The starting design is a nanobody modelled against a SARP family transcriptional regulator from Actinomycetes. It lies across a helical stretch of the target, touching it with framework residues as well as all three CDR loops.

Target sequence: MGWAQPGSAGPRTAVCASGKTGSGEGLRATAQLALFGGFELRLGGEKVGLPVHAQRVLAYLALRKMAGEECGRQVLAERLWENSSPERSSASLRTALWRIRRAGPELLAGDGDRVTLADYVEVDVDRFRRRAEAMLSGTGGTQAHVRTLCTAAELLPGWDEDWLLLCREQVRLLRLHTLEAVARRYCEQGRYPQAIDLILRVVAEEPLRESAQAILIEAHLGEGNAAEARRQFDRFAATLWRELELRPSAELGHRVGLPVCAATTRS

Starting nanobody: QVQLVESGGGLVQAGGSLRLSCAASGFTGTIKLMAWYRQAPGKEREWVAAIFVGNGNTKYADSVKGRFTISRDNAKNTVYLQMNSLKPEDTAVYYCYVNSDKQYWGQGTQVTVSA

The two are predicted to dock like this:
């Protein structure tokens, strides 16, 4: 178990406030790791440089921790140095970990066999995931947090890592699903311009997603723009037919005043 | 025109097996990754399994490790998901996914596992 229960389970405790200077030094420098738009590590607000392989290790650990997984050193070395012998990959990992610890001795947690990113390190992707999940459950998200969903930065652009392809898709799907959920709630609240603004982003990226098209059409109908709702339906139908030779659901067609059709295909 | 055609879904009793297929055609760019995702009613789409085309490496979600096997026919750009020891919680629409110049999704095939 590479879980850092002693070092990660406890938030700042009163025992660290035994003296004034101890309390001031007990103010751990903040640690912020950005993976959207590129790799950036900040300690106490200052940028910290790392060699490429140390960056790869830190990014991989952050993404694995976000998935609730701890990494054994052997697995980590094998995944990041696939074309090296076990001996060489282990040595390369050891060097990268040493570089990370030298930059910030509290960035990593775990015992000798397991390595994880320390809990206090704030990772932009993990913050995004937590906020998105709160919005999906209906319990969170400020207007500022909703606006950050609209920023389409890619995870570590330019990095050619196999493990990153799945992570990028998972983040993309979470963003789209969250945008759709928030847009649906705006629509239910009668906040149609706000719903349209969000859902257009989903439709632009996945024009064949009928659930998003339905929200856009409902928002137009809610504003009394029946002609625009019908026009949007026609565009969706044409695109769906051109790409997949499918038709929209009969349910959606009824919403814009079309007659009942024969059997429909699911989208 | 890129097309992803899934097949092999259906109704099966718990403990049974199914094999899903996805035939991929019309790609002009290099296929990097082929994968399966699934979506149960009322839940978000979740990743199930992936095969990386360049090196043949496979990965699986923890919920399916040891029960599902992803494989690929190199000659036909077809990806398969062998699903063994199926459980009711595996019930979902299963989607084929291909990453090349961008992401592509199939229409999905229903898998229903009865208790």
């Amino acid at each position: 178990m590479g879980w850092a229960q002693p070092g990660s389970a406890g938030p700042r405790t009163a025992v660290c406030a035994s003296g004034k200077t101890g309390s001031g030094e007990g103010l751990r420098a903040t640690a912020q790791l950005a993976l959207f738009g590129g790799f950036e590590l900040r300690l106490g607000g200052e940028k910290v440089g790392l060699p490429v392989h140390a960056q790869r290790v830190l990014a991989y650990l952050a993404l694995r921790k976000m998935a609730g997984e701890e990494c054994g050193r052997q697995v980590l070395a094998e995944r990041l140095w696939e074309n090296s012998s076990p001996e060489r990959s282990s040595a390369s990992l050891r060097t990268a970990l040493w570089r990370i610890r030298r930059a910030g001795p509290e960035l990593l947690a775990g015992d000798g066999d397991r390595v994880t990113l320390a809990d206090y390190v704030e990772v932009d992707v993990d913050r995004f995931r937590r906020r998105a999940e709160a919005m999906l459950s209906g319990t969170g998200g400020t207007q500022a947090h909703v606006r950050t969903l609209c920023t389409a930065a890619e995870l570590l652009p330019g990095w050619d890592e196999d493990w990153l392809l799945l992570c990028r898709e998972q983040v993309r799907l979470l963003r789209l699903h969250t945008l759709e959920a928030v847009a649906r709630r705006y629509c239910e609240q009668g906040r149609y311009p706000q719903a349209i603004d969000l859902i257009l982003r989903v439709v632009a990226e996945e024009p064949l997603r009928e659930s998003a098209q339905a929200i856009l059409i409902e928002a137009h109908l809610g504003e009394g723009n029946a002609a625009e709702a019908r026009r949007q339906f026609d565009r969706f139908a044409a695109t769906l037919w051109r790409e997949l030779e499918l038709r929209p659901s009969a349910e959606l067609g009824h919403r814009v005043g079309l007659p009942v059709c024969a059997a429909t295909t699911r989208s | 025109q890129v097309q992803l055609v899934e097949s092999g879904g259906g109704l099966v009793q718990a403990g049974g097996s199914l094999r899903l297929s996805c035939a991929a055609s019309g790609f002009t760019g290099t296929i990097k990754l082929m994968a399966w995702y699934r979506q149960a009613p009322g839940k978000e789409r979740e990743w199930v399994a992936a095969i990386f085309v360049g090196n043949g490496n496979t990965k699986y979600a923890d919920s399916v490790k040891g029960r599902f096997t992803i494989s690929r026919d190199n000659a036909k750009n077809t990806v398969y998901l062998q699903m063994n020891s199926l459980k009711p919680e595996d019930t979902a629409v299963y989607y084929c996914y291909v990453n090349s110049d961008k992401q592509y999704w199939g229409q999905g095939t229903q898998v229903t596992v009865s208790a």

Every structure here is computed, and every verdict on binding comes from a prediction about the interface, not from a measurement. Numbering runs sequentially along each chain and follows no antibody scheme.

The binder's Leu33, Trp47, Ala50 and Phe52 gather around the target's Leu166, while its Tyr37 and Trp105 rest on the target's Leu173. Charged target residues, including Arg79, Glu82, Asp162, Glu169 and Arg172, lie around these leucines. Each round alters the working design, the best found so far, and is compared with it.

The first round makes Tyr97Ser in CDR3, and predicted binding deteriorates sharply. The tyrosine packs against the target's Glu169 and hydrogen-bonds to it; with serine, the nanobody finds no reliable pose. Serine keeps a hydroxyl but probably lacks the reach and surface to do either job.

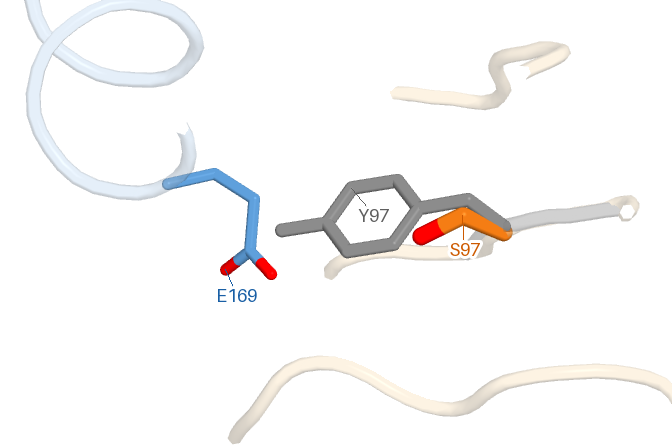
Tyr97Ser, laid onto the earlier pose beside the target's Glu169, with the old side chain gray, the new one orange and target residues blue. Dashes in these pictures mark polar contacts in a single prediction; the text counts only contacts that most of the models share.

Gly54Glu and Asn57Val in CDR2 are evaluated with Asn99Gly in CDR3, and together they badly hurt predicted binding. Beforehand, Gly54 has no steady contact, Asn57 grazes the target's Arg79 and Glu82, and Asn99 brushes its Leu165. The variant cannot be placed with confidence, and the loss cannot be assigned to any one replacement.

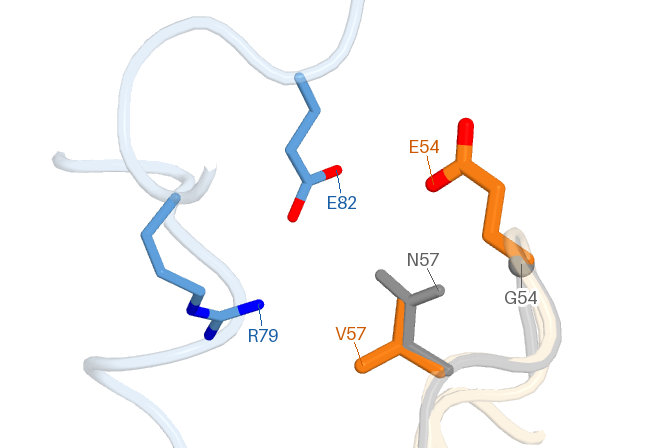
Asn57Val and Gly54Glu, laid onto the earlier pose, with the target's Arg79 and Glu82.

With Leu33Glu in CDR1, computed binding is greatly diminished. The leucine nestles against the target's Leu165 and Leu166, whereas the glutamate variant has no dependable pose. Burying a carboxylate against hydrocarbon costs it its water and offers no partner in return, a likely source of the loss.

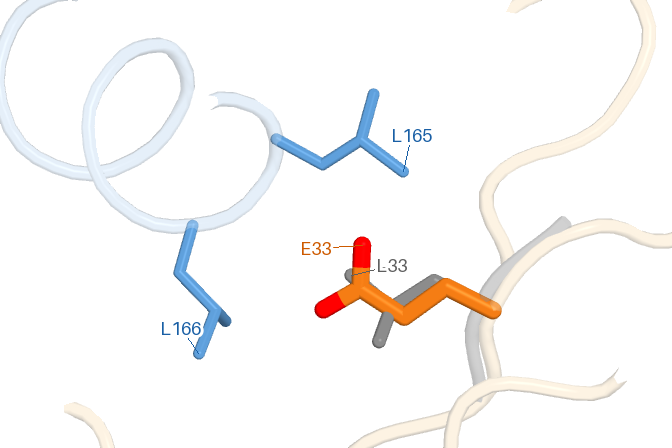
Leu33Glu, laid onto the earlier pose, with the target's Leu165 and Leu166.

Asn57Gly on its own seems to diminish predicted affinity. The asparagine only skims the target's Arg79 and Glu82, so its contacts hardly explain why the pose becomes uncertain. Glycine may loosen CDR2 by giving the backbone more freedom.

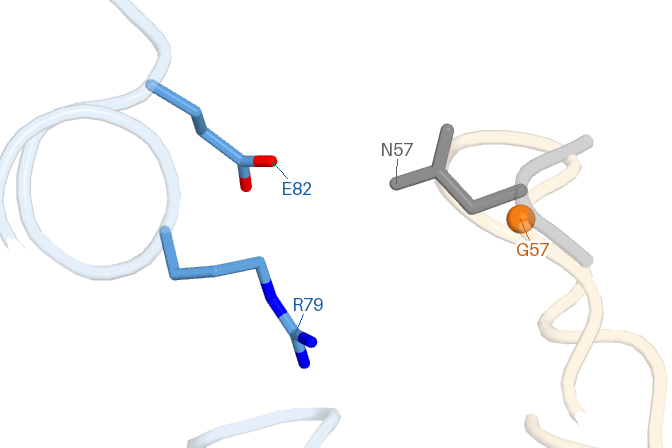
Asn57Gly, with the target's Arg79 and Glu82.

Where Phe52Ile is made in CDR2, modelled affinity falls steeply. The phenyl ring lies against the target's Asp162 and Leu166, and with isoleucine no convincing complex forms in the model. Both side chains are hydrophobic, which suggests that the broad, flat shape of the ring matters.

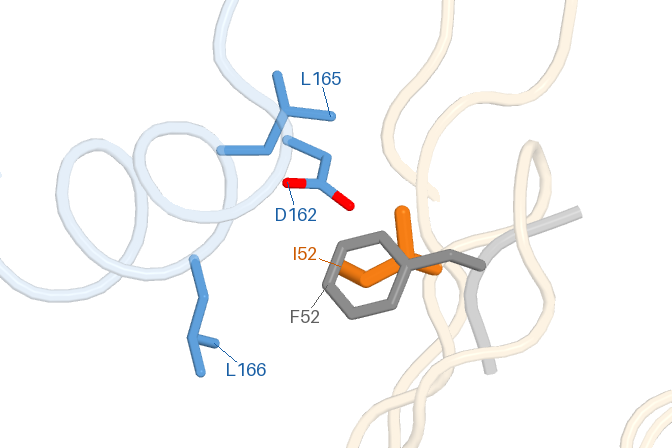
Phe52Ile, with the target's Asp162, Leu165 and Leu166.

Tyr97Glu is strongly unfavorable for predicted binding. The ring and hydrogen bond that engage the target's Glu169 are removed, and the placement becomes unreliable. Facing acid with acid may add repulsion, though the serine result suggests that losing the tyrosine is enough.

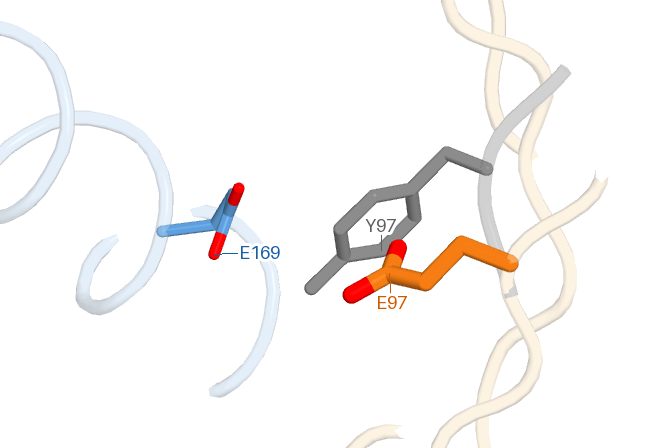
Tyr97Glu, with the target's Glu169.

For Leu33Tyr, expected binding deteriorates greatly against the working design. The fit against the target's Leu165 and Leu166 gives way to an unsettled pose. Taken with the glutamate result, this points to a snug nonpolar site that accepts neither a charge nor a bulky, hydroxyl-tipped ring.

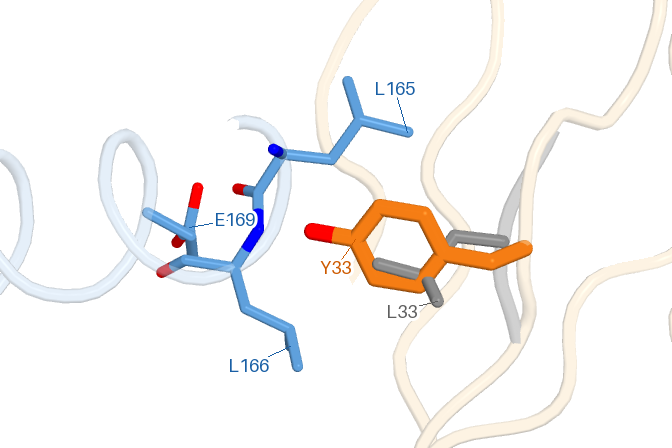
Leu33Tyr, laid onto the earlier pose, with the target's Leu165, Leu166 and Glu169.

Lys59Gln, in CDR2, helps predicted binding. The lysine packs on the target's Leu166 but holds its positive charge near the target's Arg64 and Arg79. Glutamine makes only glancing contact with Arg79 and Leu166, so relief from repulsion appears to outweigh the lost packing. This variant becomes the working design.

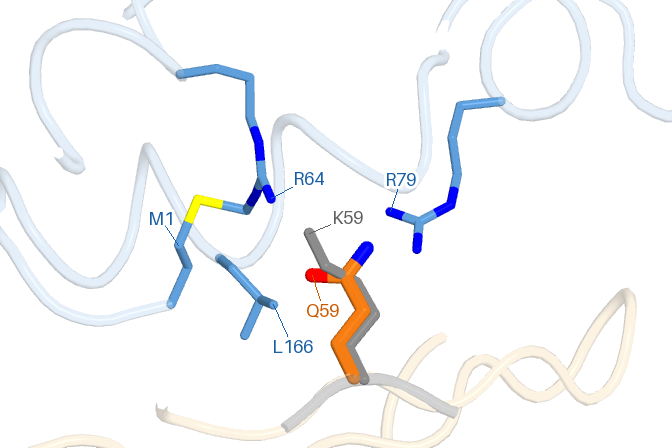
Lys59Gln, with the target's Met1, Arg64, Arg79 and Leu166.

With Gly54Arg, also in CDR2, computed binding is enhanced. Where glycine has no lasting contact, arginine reaches out to form a salt bridge with the target's Asp162. Pairing with this acid plausibly accounts for the gain, although the pose also shifts and may contribute. The working design now carries Gln59 and Arg54.

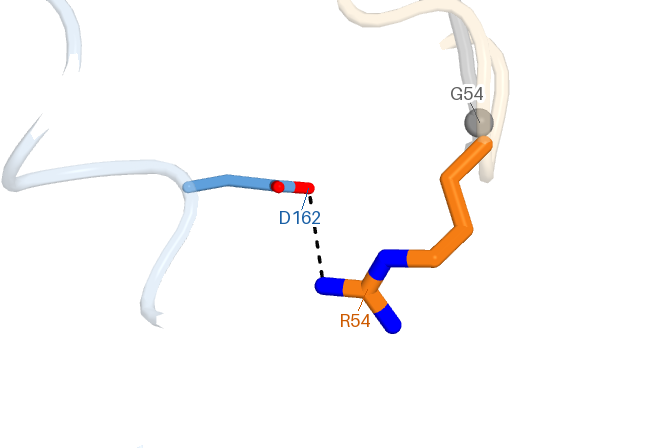
Gly54Arg, with the target's Asp162.

Gln59Leu seems to weaken modelled affinity. The glutamine just brushes the target's Leu166; leucine instead packs on the target's Met1, and the binder's Trp47 picks up the target's Gly2. These added contacts do not explain the decline. A neutral polar group may simply suit this spot near the target's arginines better, and glutamine stays.

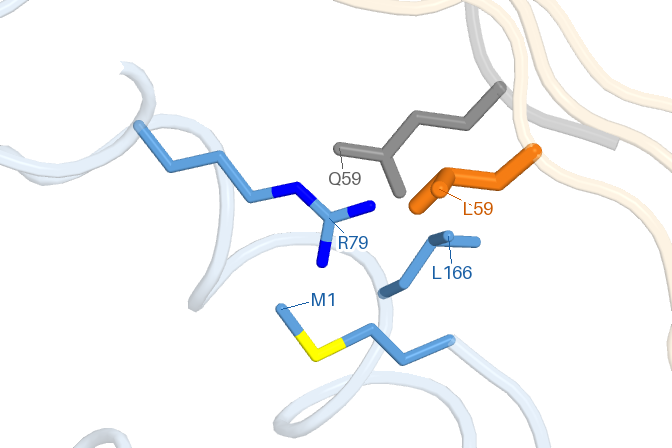
Gln59Leu, with the target's Met1, Arg79 and Leu166.

Where Gln103Tyr is made in CDR3, predicted affinity drops a long way. Glutamine rests on the target's Arg172, and tyrosine keeps that contact while hydrogen-bonding to Arg172 and Glu205. Elsewhere, the binder's Arg54 gains packing on Asp162, but its Leu33 and Phe52 both lose the target's Leu166, and its Glu44 comes near the like-charged Glu180. The new hydrogen bonds appear to be bought at the expense of the hydrophobic center.

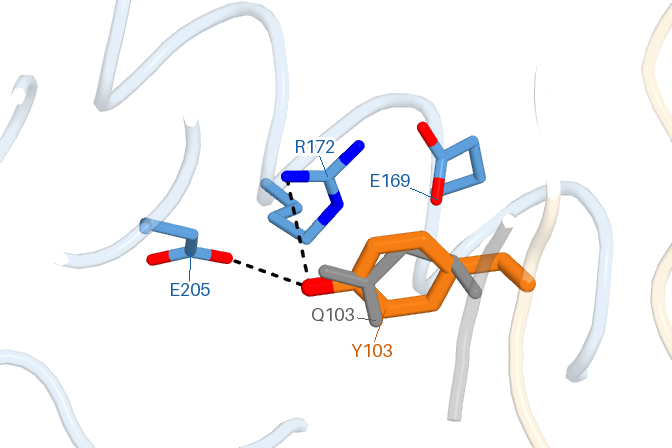
Gln103Tyr, with the target's Glu169, Arg172 and Glu205.

The combination of Leu33Phe, Gln59Tyr and Tyr97Lys is highly unfavorable for computed binding. The original residues respectively pack on the target's Leu165 and Leu166, graze Leu166, and hydrogen-bond to Glu169; the variant yields no trustworthy pose. Lysine could in principle pair with Glu169, but its effect cannot be separated from the others. Positions 33 and 97 have each already proved sensitive alone.

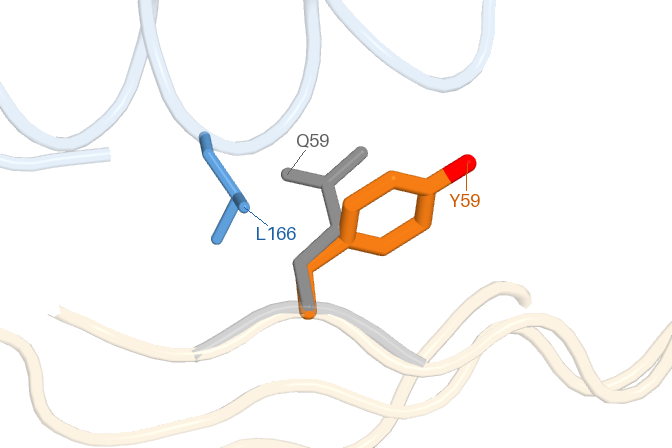
Gln59Tyr, laid onto the earlier pose, with the target's Leu166.

For Gln103Lys, predicted binding deteriorates severely. Lysine retains the glutamine's packing on the target's Arg172 and adds a salt bridge to Glu169, but it also sets a positive charge beside that arginine, and the pose moves. Repulsion may contribute here. More generally, both replacements at 103 add polar bonds while disturbing the wider fit, which glutamine seems to leave undisturbed.

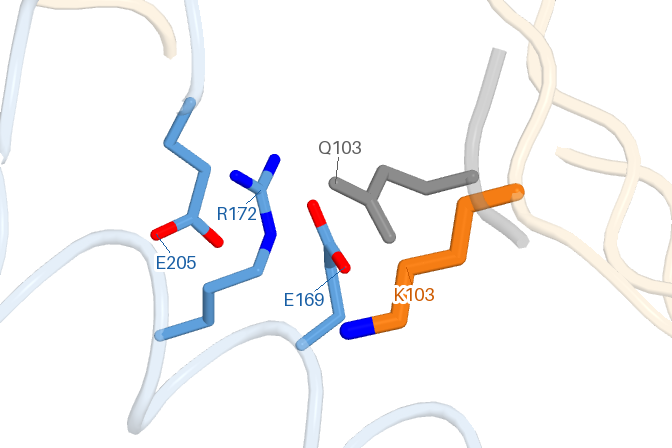
Gln103Lys, with the target's Glu169, Arg172 and Glu205.

Phe52Asn, Asn55Arg and Tyr97Ser, evaluated together, hurt expected binding heavily. In the working design, Phe52 covers the target's Asp162, Leu165 and Leu166, Asn55 hydrogen-bonds to its Glu82, and Tyr97 holds its Glu169. The variant has no secure placement. Since Tyr97Ser alone was very damaging earlier, this round says little about the other two replacements.

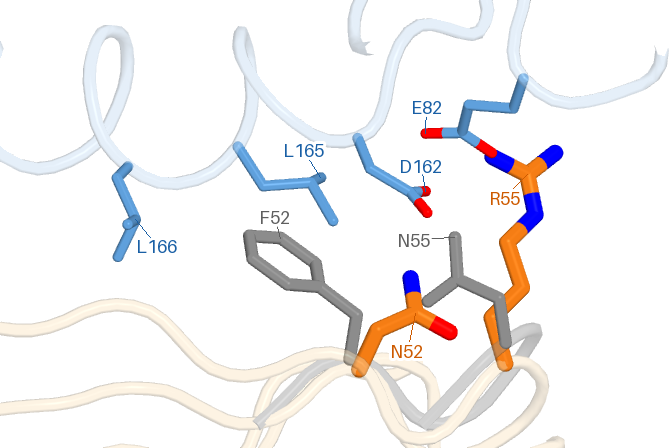
Asn55Arg and Phe52Asn, laid onto the earlier pose, with the target's Glu82, Asp162, Leu165 and Leu166.

With Gly29Ser and Lys32Arg in CDR1 and Phe52Tyr in CDR2, modelled binding is enhanced. Position 29 makes no steady contact before or after. Lys32 only brushes the target's Leu165, whereas Arg32 packs on it and forms salt bridges with Asp160 and Asp162. Tyr52 stays on Asp162 but trades Leu165 and Leu166 for Trp163.

Elsewhere, the binder's Tyr37 gains a hydrogen bond to the target's Gln170, its Glu46 meets Gln5 and its Gln59 meets Met1, while its Ala50 leaves Leu166. Arginine's broad, charged tip suits a pair of acids, and tyrosine preserves a ring at 52, but no replacement is isolated and none can take the credit. All three are carried forward.

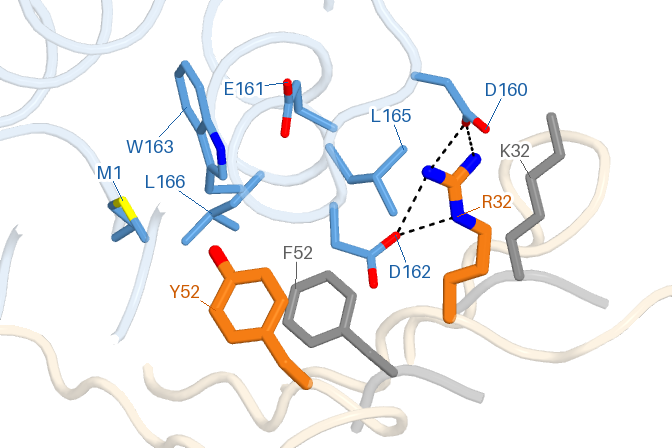
Phe52Tyr and Lys32Arg, with the target's Met1, Asp160, Glu161, Asp162, Trp163, Leu165 and Leu166.

This variant is the best overall. It carries Gly29Ser, Lys32Arg, Phe52Tyr, Gly54Arg and Lys59Gln, has a confidently modelled interface, and is predicted to bind far better than the start.

Final nanobody: QVQLVESGGGLVQAGGSLRLSCAASGFTSTIRLMAWYRQAPGKEREWVAAIYVRNGNTQYADSVKGRFTISRDNAKNTVYLQMNSLKPEDTAVYYCYVNSDKQYWGQGTQVTVSA

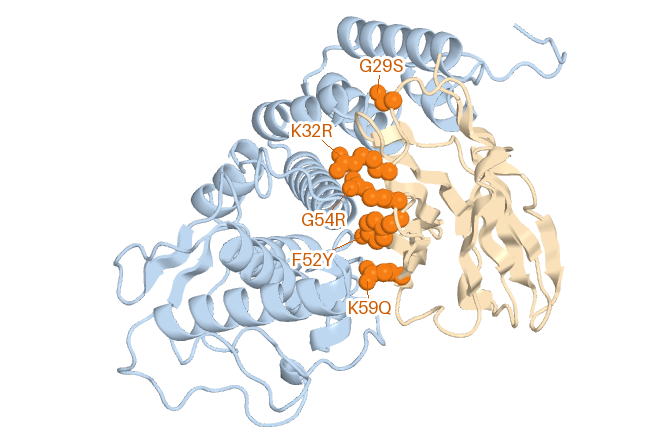
The whole final complex, with the target pale blue, the binder pale orange and the side chains that differ from the start as orange spheres.

For this target, the predictions favor a well-fitted hydrophobic center with matched charges around it. On the binder, that means leucine at 33 against the target's Leu165 and Leu166, an aromatic ring at 52 beside Asp162, and tyrosine at 97 on Glu169. Framework Tyr37, Trp47 and Trp105 also cover the target's leucines, though they were never varied. The acidic patch of Asp160 and Asp162 suits arginine at binder position 54 and, on less direct evidence, at 32. Near the target's arginines, neutral polar residues fare best: asparagine at 57 and glutamine at 59 and 103.

The predictions disfavor charge or extra bulk at 33, loss of the ring at 52 or 97, glycine at 57, leucine in place of glutamine at 59, and positive charge beside the target's Arg64, Arg79 or Arg172. A new hydrogen bond or salt bridge appears worthwhile only when the rest of the interface can accommodate it.